# Tuning a nanobody against a Staphylococcus auricularis acetyltransferase

The target, a GNAT family N-acetyltransferase: MKFEVVTTKAQLEDVFEVRKAVFVKEQDVPLDIEIDEYEHEATHIVGYNETDKAIACACFRPYTNDSTIKVERVAISSDQRGQGLGFKLMRFVEEQARKEGYTHAILNAQSHAQGFYERLGYHVTGSPFYEANIEHITMKKPL

The starting binder, a 112-residue nanobody: EVQLVESGGGLVQAGGSLRLSCVASGITKPILQMAWYRQPPGNERDWVATIVGEITYYADSVKGRFTVSRDNAKNTLYLQMNSLEPEDTATYYCWDYGNRIWGQGTLVTVSS

Residues are numbered sequentially along each chain, without an antibody numbering scheme. Every structure and binding outcome here was computed, and none was measured.

The starting nanobody covered three patches of the target. At the first, binder L32, E54 and I55 met the target's loop residues T7 and T8 and helical L12. At the second, binder Q33, W47, Y57 and Y97 gathered around the target's helical E39, H40 and E41. At the third, binder K29 and R100 reached target K99, G101 and Y102. Each candidate added a few swaps to the template, meaning the best design so far.

Candidate 1. With Q33H and V52N on the binder, predicted affinity rose greatly over the starting template. In CDR1, H33 kept the glutamine's hydrogen bond to the backbone of target H40 and also laid its ring against target E41. In CDR2, N52 only grazed the target, as the valine had, but nearby binder T50 gained a hydrogen bond to target H40. Either swap could have helped, and both entered the template.

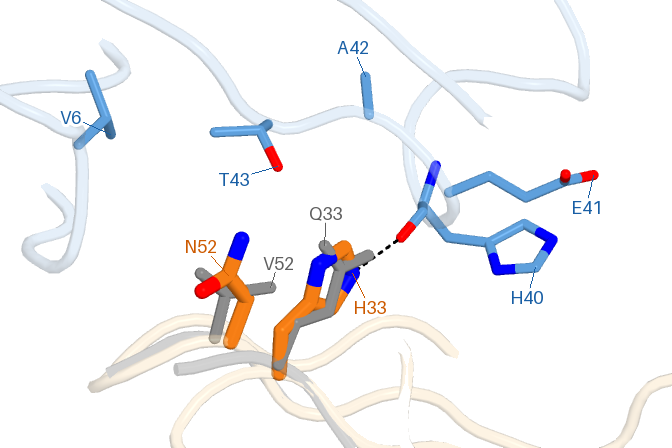
Q33H and V52N beside target V6, H40, E41 and A42, with old side chains in gray, new ones in orange and target residues in blue. Dashes in these pictures mark polar contacts in a single prediction; some don't hold up in repeat predictions, and the text doesn't count them.

Candidate 2. Adding H33K, N52V and G98Q was predicted to make binding much weaker. K33 still leaned on target E41, but its hydrogen bonding moved from the backbone of H40 to that of E41 and A42. Binder T50 also lost its bond to H40. In CDR3, Q98 made closer contact with target E100 than the glycine had, apparently too little to compensate.

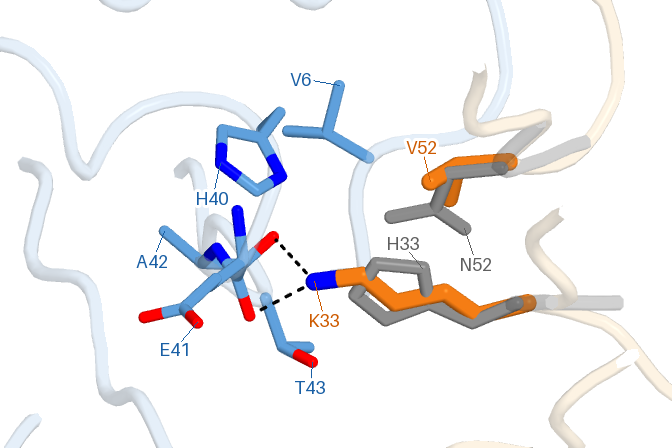
H33K and N52V near target V6, H40, E41 and A42.

Candidate 3. Next to the template, the H33Y, G98D and R100F variant was expected to bind far worse. Its position on the target was uncertain, so only the old contacts offered clues. Phenylalanine could not reproduce the arginine's hydrogen bonds to target S67 and the G101 backbone. D98 may also have put a negative charge beside target E100, and tyrosine may have been too large to replace H33.

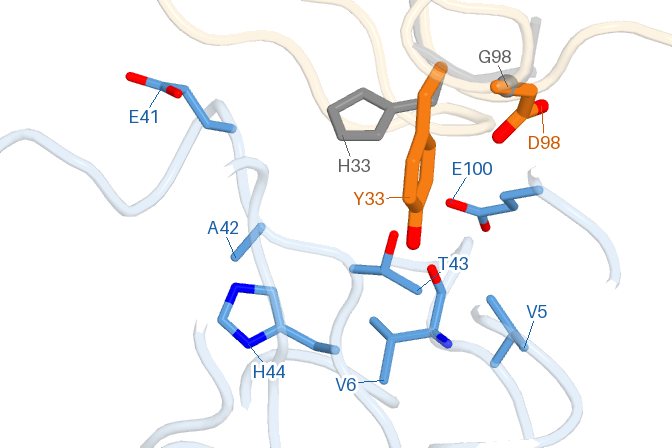
H33Y and G98D overlaid on the template's pose, near target E41, T43, H44 and E100.

Candidate 4. For N52G, I55F and Y97T, the computed effect on binding was strongly unfavorable. No reliable model of the complex emerged. In the template, I55 nestled against target T7, T8 and L12, while Y97 lay against target E41 and P62. A rigid phenyl ring may have fitted the first spot poorly, and threonine was probably too short to span the second.

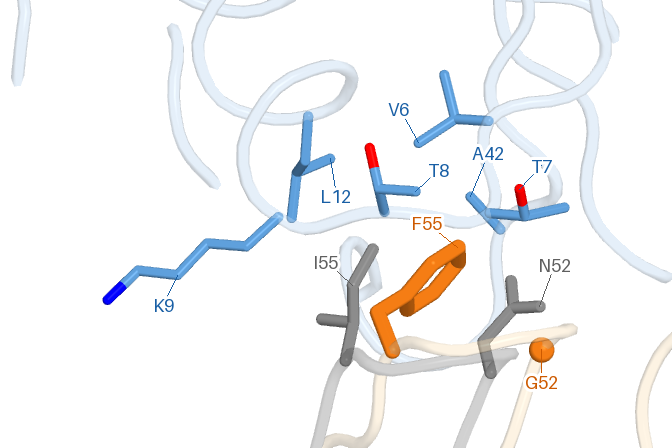
I55F and N52G near target V6, T7, T8 and L12.

Candidate 5. The L32K, H33Q and G98Q swaps sharply reduced predicted affinity. Q33 hydrogen-bonded to the backbone of target H40 and A42 but gave up the histidine's packing against E41, and binder Y97 came away from target P62. K32 and Q98, like the residues they replaced, merely skimmed the surface. The lost packing seemed to outweigh the added hydrogen bonding.

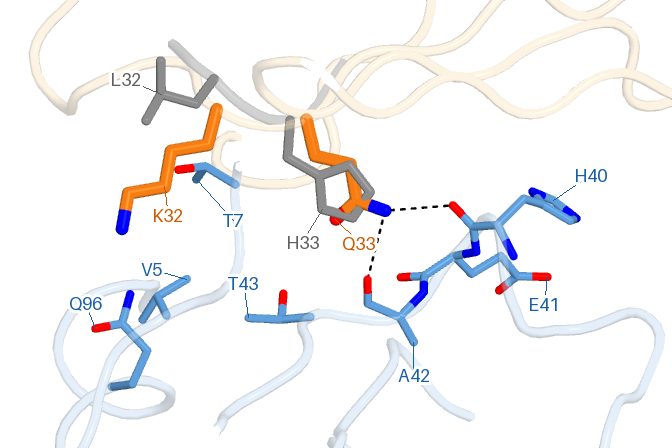
H33Q and L32K near target V5, H40, E41, A42 and Q96.

Candidate 6. In the modelled complex, the I31L, H33Q and Y97F variant bound less favorably than the template. Glutamine again kept the bond to the target's H40 backbone without resting on E41. F97, lacking the tyrosine's hydroxyl, held on to target E41 but lost P62. Neither residue at binder position 31 made a lasting contact, so the other two swaps were the likelier causes.

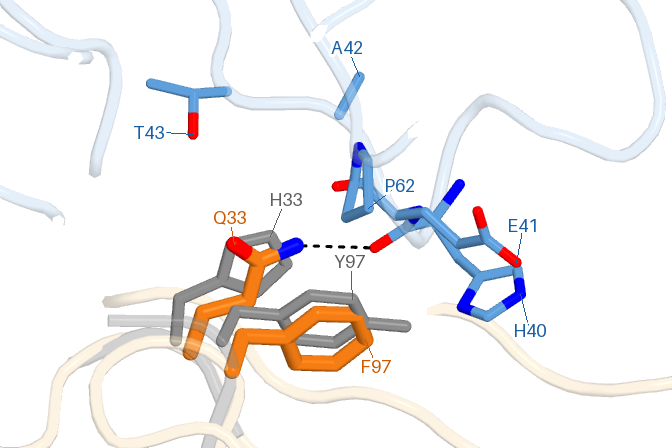
H33Q and Y97F beside target H40, E41 and P62.

Candidate 7. With H33R, N52V and G98N, predicted affinity fell far below the template's. R33 left target H40 to hydrogen-bond with T43 and the E41 backbone and to form a salt bridge with E100. Meanwhile binder T50 lost its hold on H40, binder Y97 came off E41, and N98 found no steady partner. The T50 hydrogen bond had now vanished both times V52 returned, suggesting that N52 supported it indirectly.

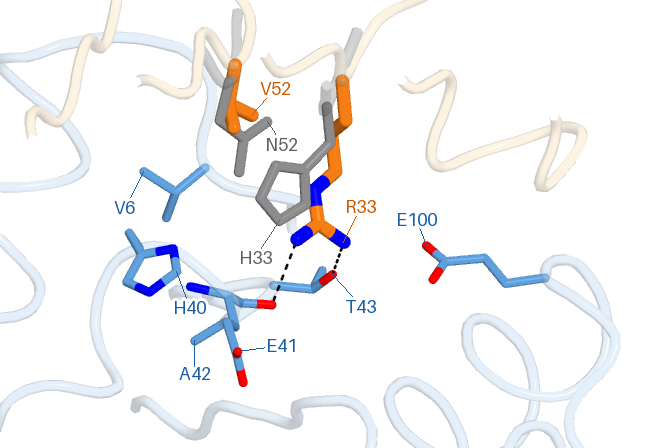
H33R and N52V near target H40, E41, T43 and E100.

Candidate 8. Adding T50N, E54L and R100W was expected to weaken binding greatly. The variant could not be placed with confidence, and its swaps touched all three patches. T50 had hydrogen-bonded to target H40, E54 had paired its backbone with that of target T7, and R100 had bonded to target S67 and G101. Replacing two charged side chains with hydrophobic ones may have suited these polar surroundings badly.

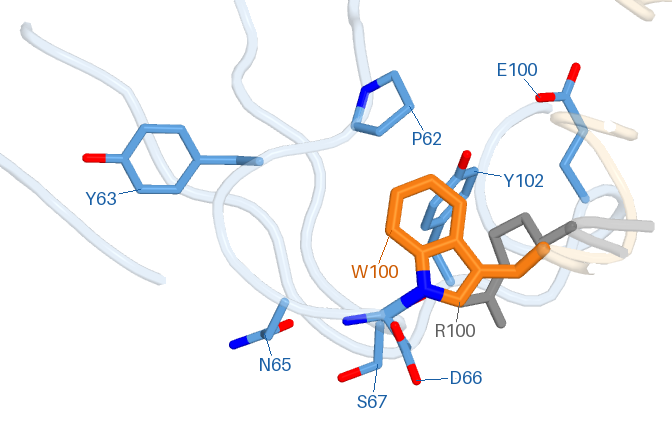
R100W near target P62, D66, S67 and Y102.

Candidate 9. Compared with the template, the I31L, T56L and G98Q variant was predicted to bind better. Direct contacts explained little: positions 31 and 56 had no steady partner before or after, and Q98 only brushed target Q96 and E100. Elsewhere, binder L32 settled against target T7, and binder R100 gained a hydrogen bond to the backbone of target E100, perhaps through small loop adjustments. All three swaps joined the template.

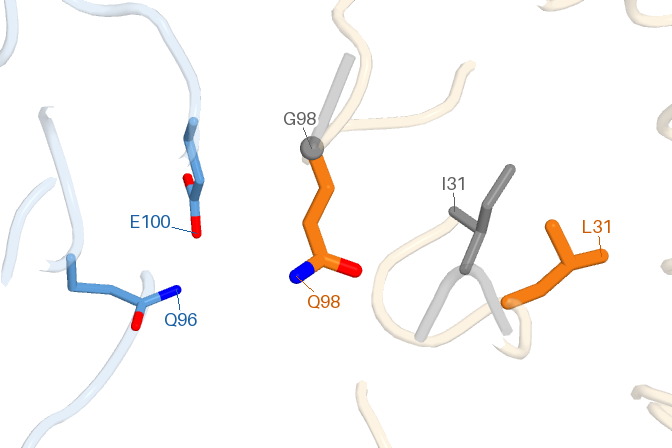
G98Q and I31L, shown with target Q96 and E100.

Candidate 10. For H33M, I55N and Y97F, the predicted effect was a large loss of binding. There was no dependable pose to inspect. I55 had been lying against target T8, K9 and L12, where polar asparagine was probably a poor substitute for a branched hydrocarbon. The variant also lacked the histidine that had engaged target H40 and E41, and the hydroxyl of Y97.

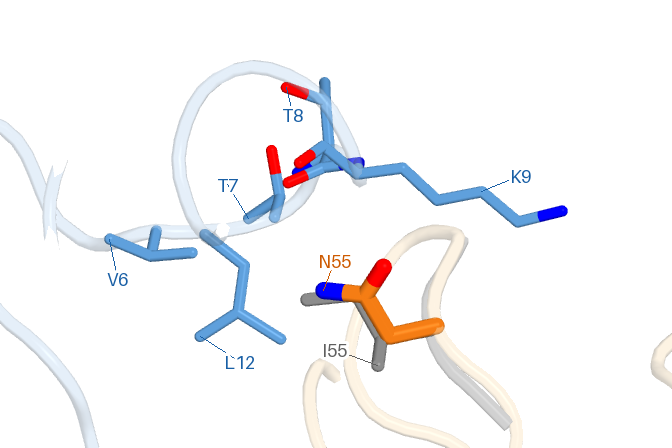
I55N overlaid on the template's pose, near target T7, T8, K9 and L12.

Candidate 11. The E54T, I55A and Y57V swaps cut predicted affinity steeply. All three shortened CDR2 side chains, and the complex became uncertain. E54 and I55 had together covered target T7, T8, K9 and L12, while Y57 had rested on target E39 and H40. The smaller residues probably left much of that surface uncovered.

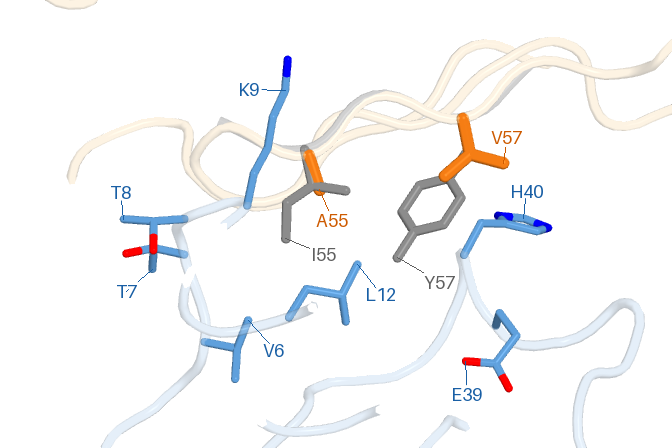
I55A and Y57V overlaid on the template's pose, near target T8, L12, E39 and H40.

Candidate 12. In the model, the T50S, E54D and Y97T variant bound less favorably than the template. D54 preserved the backbone pairing with target T7 and added a bond to the K9 backbone, while binder N52 gained one to the backbone of target V6. However, S50 lost the threonine's hydrogen bond and packing at target H40, and T97 scarcely reached target E41 and missed P62. Those losses apparently counted for more.

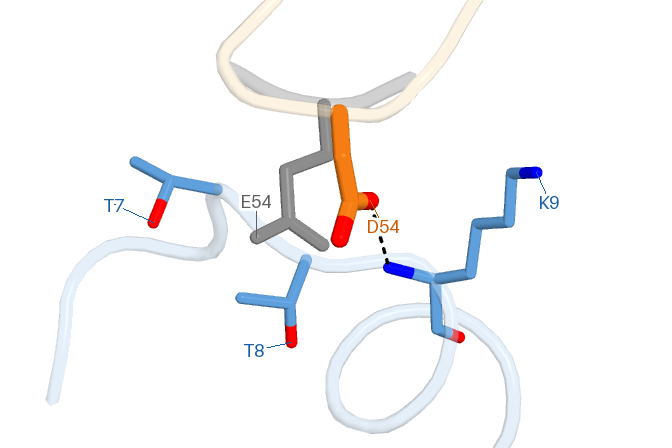
E54D beside target T7, T8 and K9.

Candidate 13. With T50I and G53L on the binder, computed affinity dropped a long way. No convincing arrangement of the two proteins was found. Isoleucine is branched like threonine but has no hydroxyl to offer target H40, which fitted the idea that this bond mattered. Leucine also added bulk where G53 had just grazed target T7, and the two effects could not be separated.

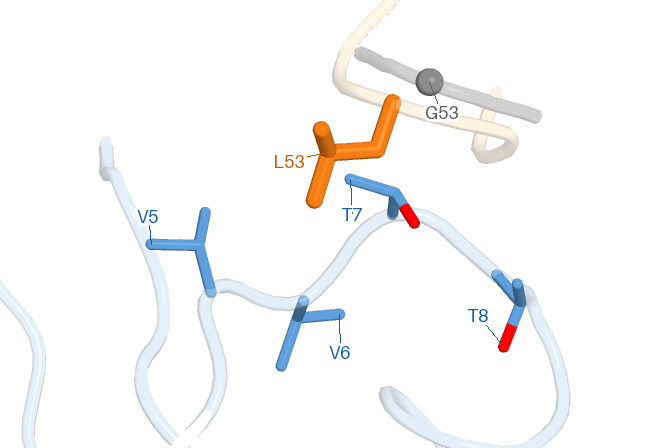
G53L overlaid on the template's pose, near target V5, V6, T7 and T8.

Candidate 14. Adding I55D, Y57S and R100L was predicted to loosen binding drastically. The pose was unresolved, leaving the reasons tentative. Aspartate would have brought a charge next to hydrophobic target L12, and serine removed the ring that had covered target E39 and H40. Leucine could not make the arginine's hydrogen bonds to the backbone of target D66, E100 and G101.

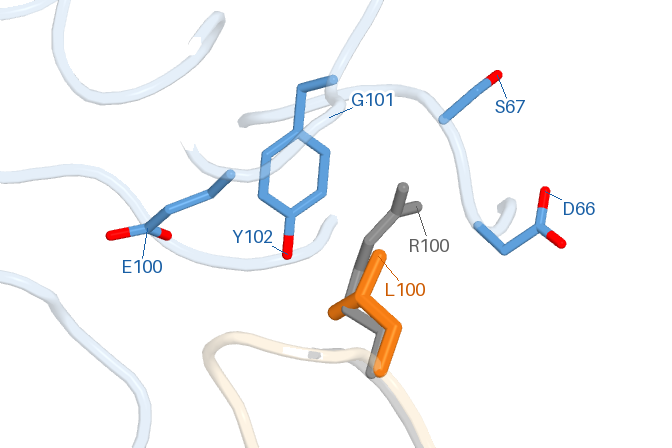
R100L overlaid on the template's pose, near target D66, E100, G101 and Y102.

Candidate 15. Next to the template, the E54I and Y57S variant was expected to bind much worse. It too lacked a trustworthy pose. E54 had bonded to target T7 through its backbone, which isoleucine could in principle also do, though its branching may have disturbed the loop. Losing the Y57 ring from target E39 and H40 was a plausible cause, shared with candidates 11 and 14.

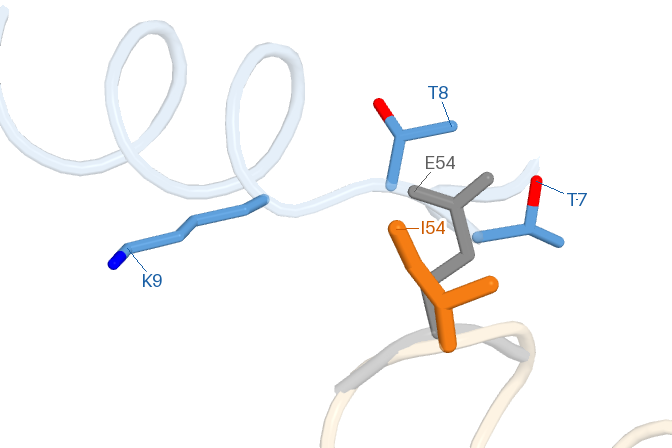
E54I beside target T7, T8 and K9.

Candidate 16. For G53T, I55T and Y97S, the modelled effect on binding was very unfavorable. The new contacts could not be established. T55 offered less hydrophobic surface than isoleucine to target T8, K9 and L12, and S97 was probably too short to replace the tyrosine against target E41 and P62. The part played by T53, near target T7, was unclear.

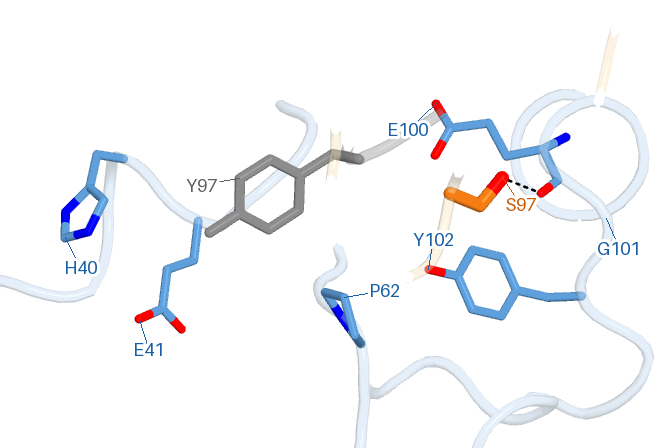
Y97S near target E41, P62, E100 and Y102.

Candidate 17. The G53H, Y97R and R100L swaps enhanced predicted affinity. R97 kept the tyrosine's contact with target P62, hydrogen-bonded to T43, Y102 and the E41 backbone, and formed a salt bridge with target E100. Binder L100 traded the old arginine's hydrogen bonds for packing against target P62, D66 and Y102. H53 rested on target T7 as binder L32 left it, while binder Y57 picked up target L12 and binder W95 met target E41. R100L had also appeared in candidate 14, so its value may depend on its companions, here a positive charge moved to position 97. All three swaps were kept.

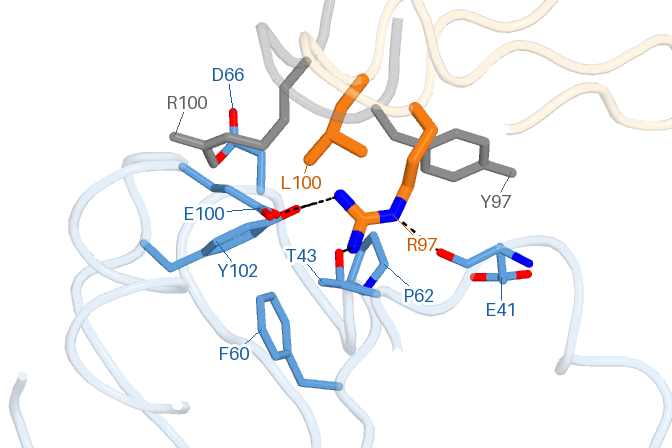
Y97R and R100L among target E41, T43, P62, D66, E100 and Y102.

Candidate 17 was the best design overall, with far better predicted binding than the start and a confidently modelled interface. It carried I31L, Q33H, V52N, G53H, T56L, Y97R, G98Q and R100L.

Its sequence: EVQLVESGGGLVQAGGSLRLSCVASGITKPLLHMAWYRQPPGNERDWVATINHEILYYADSVKGRFTVSRDNAKNTLYLQMNSLEPEDTATYYCWDRQNLIWGQGTLVTVSS

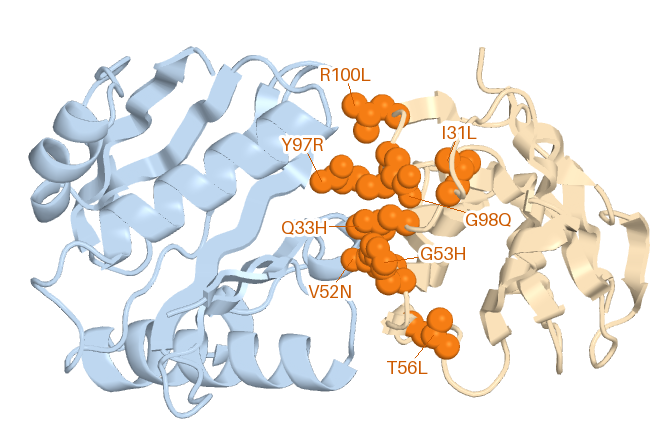
The final complex, with the target in pale blue, the binder in pale orange and side chains that differ from the start as orange spheres.

What the target wants has to be inferred, since no swap was tried alone. Around target H40 and E41, the predictions favored binder side chains that both pack and hydrogen-bond: H33, W47 and T50, with an aromatic Y57 alongside and N52 as possible support. Along target T7 to L12, they favored backbone pairing from binder position 54 and a branched, hydrophobic I55, with room for histidine at 53. Toward target T43, P62, E100 and Y102, they favored a long, positively charged hydrogen-bond donor at binder position 97, paired with leucine at 100.

The predictions went against candidates that replaced binder H33, T50 or I55, or that put small residues at 57 or 97. Extra polar contacts were not enough in any candidate that loosened the hold on target H40 and E41.